The target is Integration host factor subunit alpha, from bacteria.

Target sequence: MTLTKDTLIEMIRDKVGFPVKEAKDILETVLEEIKQKLEEGREVKISGFGKWTVKEKRSRPGRNPHTGQRIEITARRVVTFHPSDKLRESVNRQERVTDTGTSGDDEFE

Starting minibinder: SDKADKSLKKLERKAKFLAKKPGKKKLARKMAKAIKKAKKRVKKAKKKGKERAVSDVTLALKADILNLILSSDQ

The two are predicted to dock like this:
Amino acid sequence: MTLTKDTLIEMIRDKVGFPVKEAKDILETVLEEIKQKLEEGREVKISGFGKWTVKEKRSRPGRNPHTGQRIEITARRVVTFHPSDKLRESVNRQERVTDTGTSGDDEFE
Amino acid sequence: SDKADKSLKKLERKAKFLAKKPGKKKLARKMAKAIKKAKKRVKKAKKKGKERAVSDVTLALKADILNLILSSDQ
Repeated sequence: MTLTKDTLIEMIRDKVGFPVKEAKDILETVLEEIKQKLEEGREVKISGFGKWTVKEKRSRPGRNPHTGQRIEITARRVVTFHPSDKLRESVNRQERVTDTGTSGDDEFE
Repeated sequence: SDKADKSLKKLERKAKFLAKKPGKKKLARKMAKAIKKAKKRVKKAKKKGKERAVSDVTLALKADILNLILSSDQ
């Protein structure tokens, strides 16, 4: 199952007993602020989770894959997410190779 | 109307509302403590004219509050 924004909103609502609109506001405000800071070219770090970085990629020569014609690949910004050590450890933690482990292998297949 | 002050007031209202719910006072207290600390940092950053620092403080607060909420059931 993919954890979605709607799923997270429901979890918040269940934990705090807020109306759905208030739970949505809490989550969406955080997401929107992360987006706005990345649009400004700034890094965003959330302790224990990870960070987003923004890198500028310069114009460089390239080729049209259909024609082989030389073209210019224009400058752009690329956002990259870097998991924290805690997140990496959590993803790989314990009970590996059992039904209960990261179990996303679901029934392990 | 300052964007950071509006965010702090909104979060403060949510913490006060939560404090009225049975079984949620500990979470509300943690939220209120985080908000109080952030308010002090916002005032300090504004006094120095560091608007980016103000925005960073409010984002960190909101992320902390979200984490407090999501980890509140043991």

All structures and binding effects described here are predicted by computation, not measured in a laboratory.

## D56T/L59I

Q: On binder helix 3, Asp56 forms salt bridges with target Lys37 and Arg42, while Leu59 packs against target Ile34 and Lys37. Is D56T/L59I worse at binding than the starting design?

A: Yes, it is predicted to be worse, and the starting design remains the current lead. No reliable pose emerges. Losing the charge or reshaping the leucine could each be responsible.

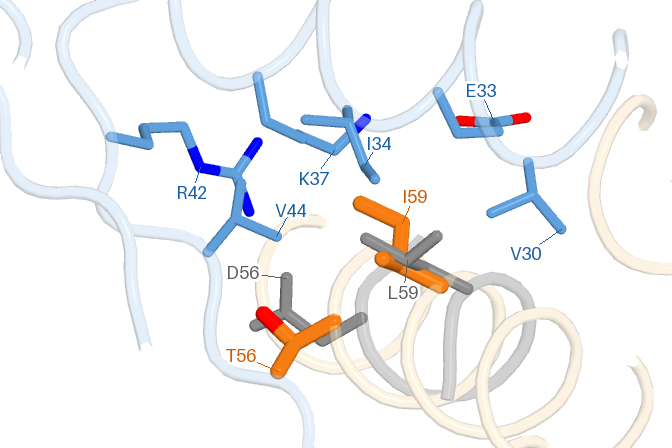
D56T/L59I near target Ile34, Lys37 and Arg42, with old side chains gray, new ones orange and target residues blue. Each close-up shows one of several predicted models, with close polar atoms joined by dashes; a bond that most other predictions lack is treated as absent in the text.

## L66E/D73S

Q: Leu66, on binder helix 3, nestles against target Ile12, Ile26, Leu27 and Val30; the binder's loop residue Asp73 makes no steady contact. How does L66E/D73S rate?

A: Very harmful, by prediction. The mutant has no dependable pose. Burying a charge among hydrophobic side chains is the likely cost, though the mutations are not separated.

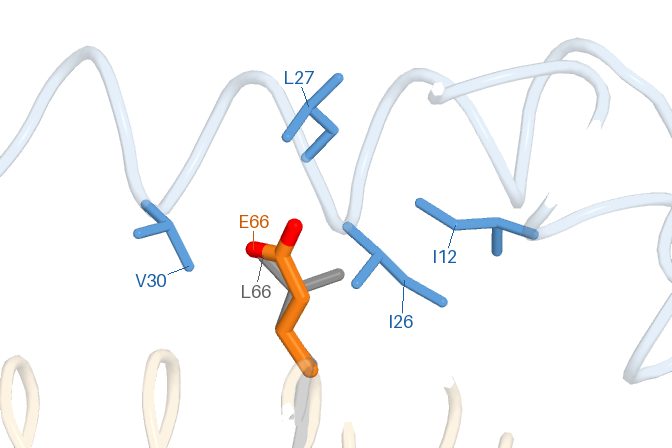
L66E, overlaid on the earlier pose, with target Ile12, Ile26, Leu27 and Val30.

## L66Y

Q: Would L66Y alone, replacing the leucine in that same hydrophobic patch, compromise the binder's hold?

A: Yes, the predicted hold is far weaker. The placement is again uncertain. Tyrosine's bulky ring and polar hydroxyl probably suit this patch poorly.

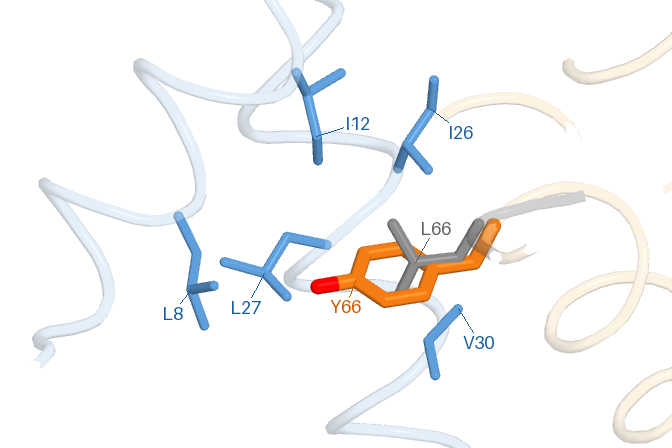
L66Y with target Leu8, Ile12, Ile26, Leu27 and Val30.

## N67L

Q: Asn67, on binder helix 3, has no steady target contact. Is N67L worse at binding than the current lead?

A: No, it is predicted to be better and becomes the current lead. Leu67 packs against target Phe49, plausibly extending the hydrophobic interface.

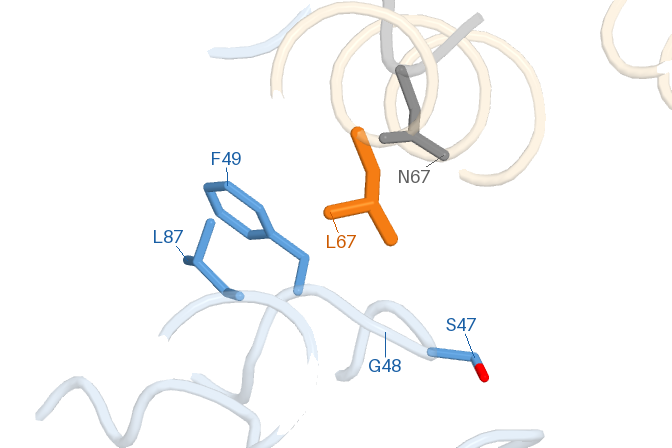
N67L near target Ser47, Gly48, Phe49 and Leu87.

## K14Y/K24L

Q: Lys14, on binder helix 1, rests against target Phe18 and Glu22; the binder's loop residue Lys24 hydrogen-bonds to the backbone of target Lys15. How does K14Y/K24L rate?

A: Most likely beneficial in the model, and both mutations are carried forward. Tyr14 keeps the packing, adds target Ile26 and hydrogen-bonds to target Asp25, while Leu24 settles against target Val16. Either could supply the gain.

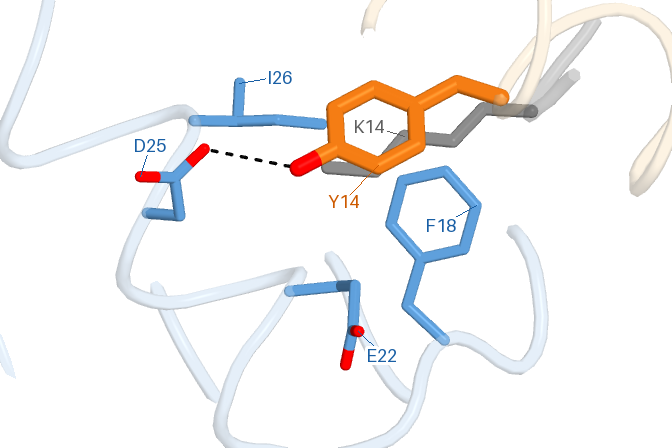
K14Y with target Phe18, Glu22, Asp25 and Ile26.

## F17M/L70F

Q: Phe17, on binder helix 1, lies against target Gly17 and Phe18. Leu70, on helix 3, touches target Met11, and its backbone hydrogen-bonds to target Lys15. Would F17M/L70F compromise the hold?

A: Yes, it is predicted to weaken, so the pair is dropped. Phe70 reaches target Leu8, Met11 and Ile12 but loses the hydrogen bond, and Met17 finds no steady partner. Those losses may outweigh the added packing.

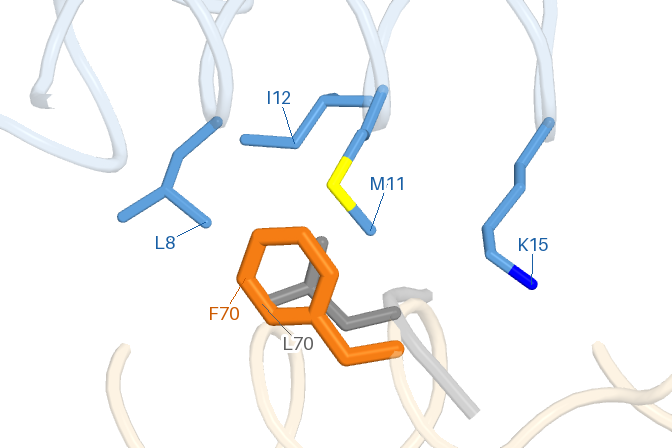
L70F with target Leu8, Met11, Ile12 and Lys15.

## A60N

Q: Ala60, on binder helix 3, makes no lasting contact. Is A60N worse at binding than the current lead?

A: No, predicted binding improves, and this mutant takes the lead. Asn60 hydrogen-bonds to the backbone of target Lys45 and Ser47 and packs against Ile46 between them. Its amide apparently satisfies a strand edge that alanine's methyl cannot.

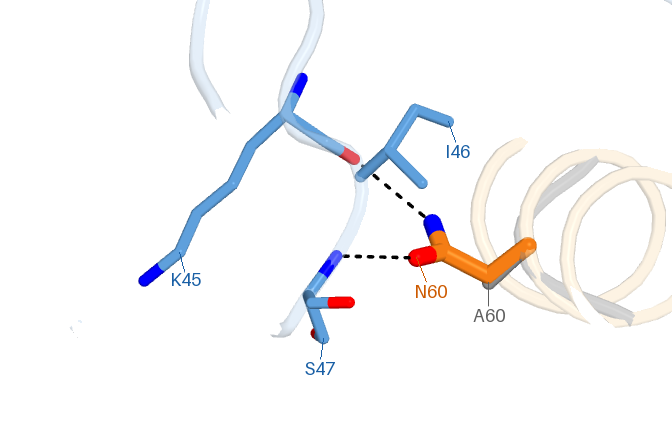
A60N, with the old binder overlaid on the new pose, beside target Lys45, Ile46 and Ser47.

## Y14E/L24I

Q: Binder Tyr14 contacts target Phe18, Glu22, Asp25 and Ile26, and binder Leu24 touches target Val16. How does Y14E/L24I rate?

A: Very harmful, the model suggests, and neither mutation stays. Glu14 retains only the Phe18 packing and puts a negative charge near target Glu22, while Ile24 merely grazes target Lys15 and Val16. Repulsion and poorer packing may both contribute.

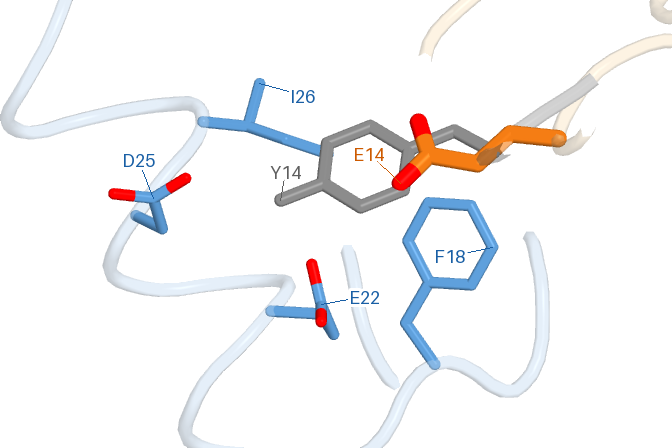
Y14E with target Phe18, Glu22, Asp25 and Ile26.

## K40R

Q: Lys40, on binder helix 2, has no steady target contact. Would K40R compromise the hold?

A: Unlikely; the predicted hold is about the same, and the lead stands. Arg40 keeps the charge and likewise finds no partner.

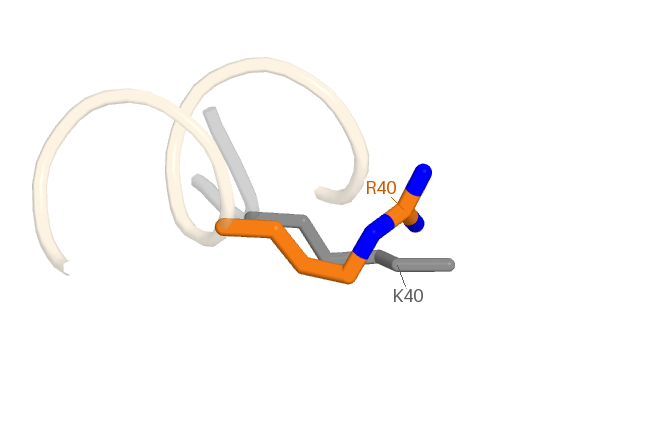
K40R, with no target residue close enough to draw.

## R52D

Q: Arg52, on binder helix 3, packs against target Arg42 despite their like charges. Is R52D worse at binding than the current lead?

A: No, the predictions are comparable, and Arg52 stays. Asp52 forms a salt bridge with target Arg42, so the contacts alone do not explain the lack of gain. Water may screen this pairing.

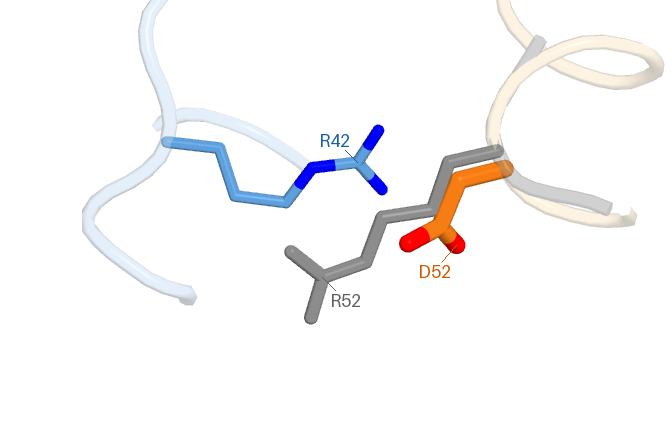
R52D with target Arg42.

## K62A/L66Q

Q: On binder helix 3, Lys62 touches target Thr29 and forms a salt bridge with target Glu33, while Leu66 fills its hydrophobic patch. How does K62A/L66Q rate?

A: Very harmful to predicted binding, so it is discarded. Ala62 loses both contacts and only brushes target Val30. Gln66 hydrogen-bonds to the backbone of target Ile26 and keeps some packing, but loses target Ile12. A polar group probably fits poorly here, though the missing salt bridge may share the blame.

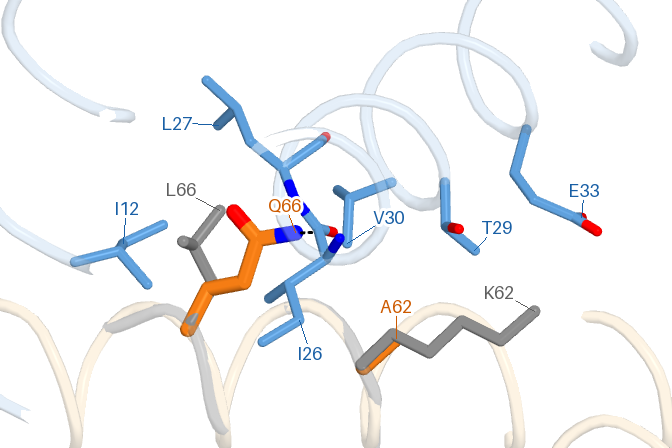
K62A/L66Q with target Ile12, Ile26, Leu27, Thr29, Val30 and Glu33.

## S72E

Q: The backbone of Ser72, in the binder's tail, hydrogen-bonds to target Lys15. Would S72E compromise the hold?

A: Unlikely; the computed hold is similar, and the lead is unchanged. Glu72 keeps that bond, which needs no particular side chain, and forms no salt bridge.

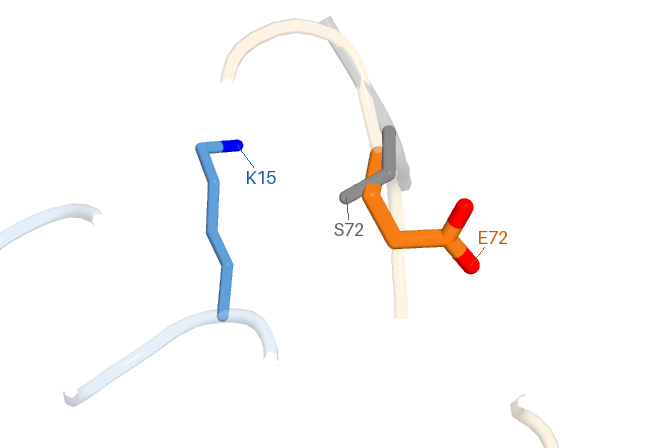
S72E with target Lys15.

## D73E

Q: Asp73, also in the binder's tail, has no regular partner. Is D73E worse at binding than the current lead?

A: No, they are predicted to be comparable, and Asp73 remains. The longer acid still makes no steady contact.

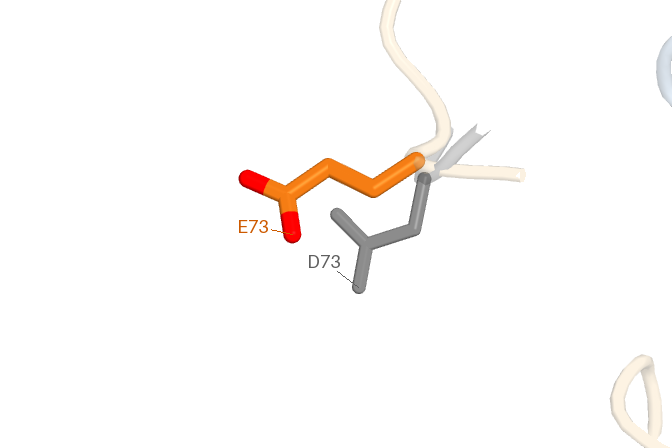
D73E, with no target residue near enough to show.

## Y14R

Q: Binder Tyr14 packs against target Phe18, Glu22 and Ile26 and hydrogen-bonds to target Asp25. How does Y14R rate?

A: Beneficial, by prediction, and it becomes the current lead. Arg14 preserves the packing and forms salt bridges with target Glu22 and Asp25. Arginine seems to combine tyrosine's reach and flat surface with a complementary charge. Binder Lys21 also gains hydrogen bonds to the backbone of target Val16 and Gly17.

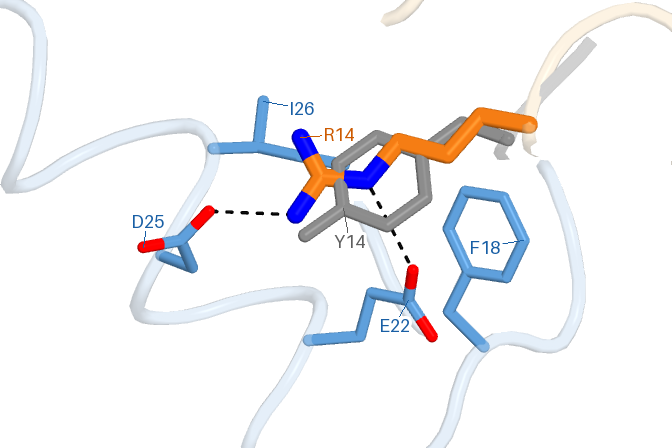
Y14R with target Phe18, Glu22, Asp25 and Ile26.

## L27M

Q: Leu27, on binder helix 2, only skims target Val16. Would L27M compromise the hold?

A: Unlikely; the modelled hold is much the same, and the leucine stays. Met27 does pack against target Val16, but perhaps too peripherally to matter.

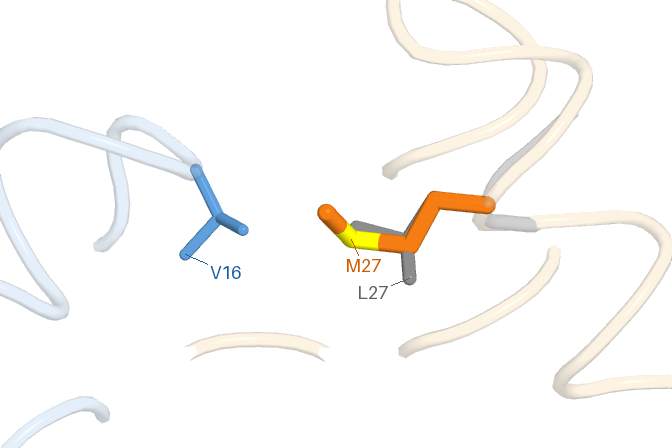
L27M with target Val16.

## L59H

Q: Binder Leu59 now sits among target Val30, Ile34, Lys37 and Ile46. Is L59H worse at binding than the current lead?

A: Yes, far worse in the prediction, and it is not kept. His59 instead touches target Thr29 and hydrogen-bonds to target Glu33, while binder Arg14 loses its salt bridge with target Asp25. The site appears to need leucine's shape and nonpolar surface.

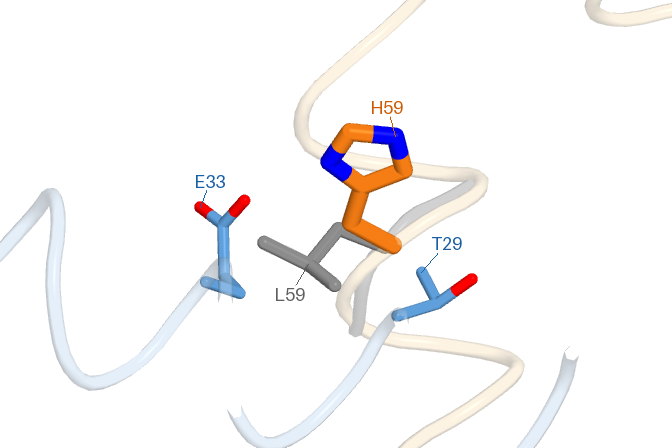
L59H, with the old binder overlaid on the new pose, beside target Thr29 and Glu33.

## What the target wants

The best design is the Y14R mutant, which carries K14R/K24L/A60N/N67L relative to the start. It is predicted to bind far better, with a confidently modelled interface.

Final sequence: SDKADKSLKKLERRAKFLAKKPGLKKLARKMAKAIKKAKKRVKKAKKKGKERAVSDVTLNLKADILLLILSSDQ

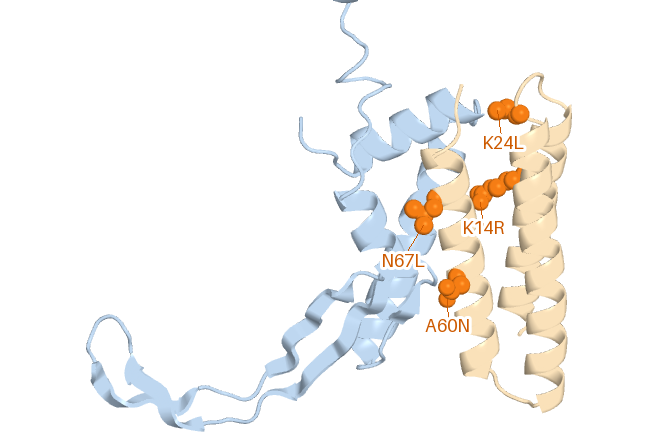
The final complex, with the target pale blue, the binder pale orange and side chains that differ from the start as orange spheres.

The predictions favor leucine at binder positions 59 and 66, against the target's hydrophobic patches. They also favor Leu67, although its contact with target Phe49 is not steady in the final model. Around this core, they favor Asn60 for the target's strand backbone and a long, positive Arg14 facing target Glu22 and Asp25.

Binder Asp56 and Lys62 supply salt bridges, and Phe17, Leu24 and Leu70 supply packing. These are sensible to keep, though none is tested alone.

The predictions argue against polar or aromatic replacements at binder positions 59 and 66, and probably against an acid at 14. The substitutions tried at binder positions 27, 40, 52, 72 and 73 change little, even when they add a contact.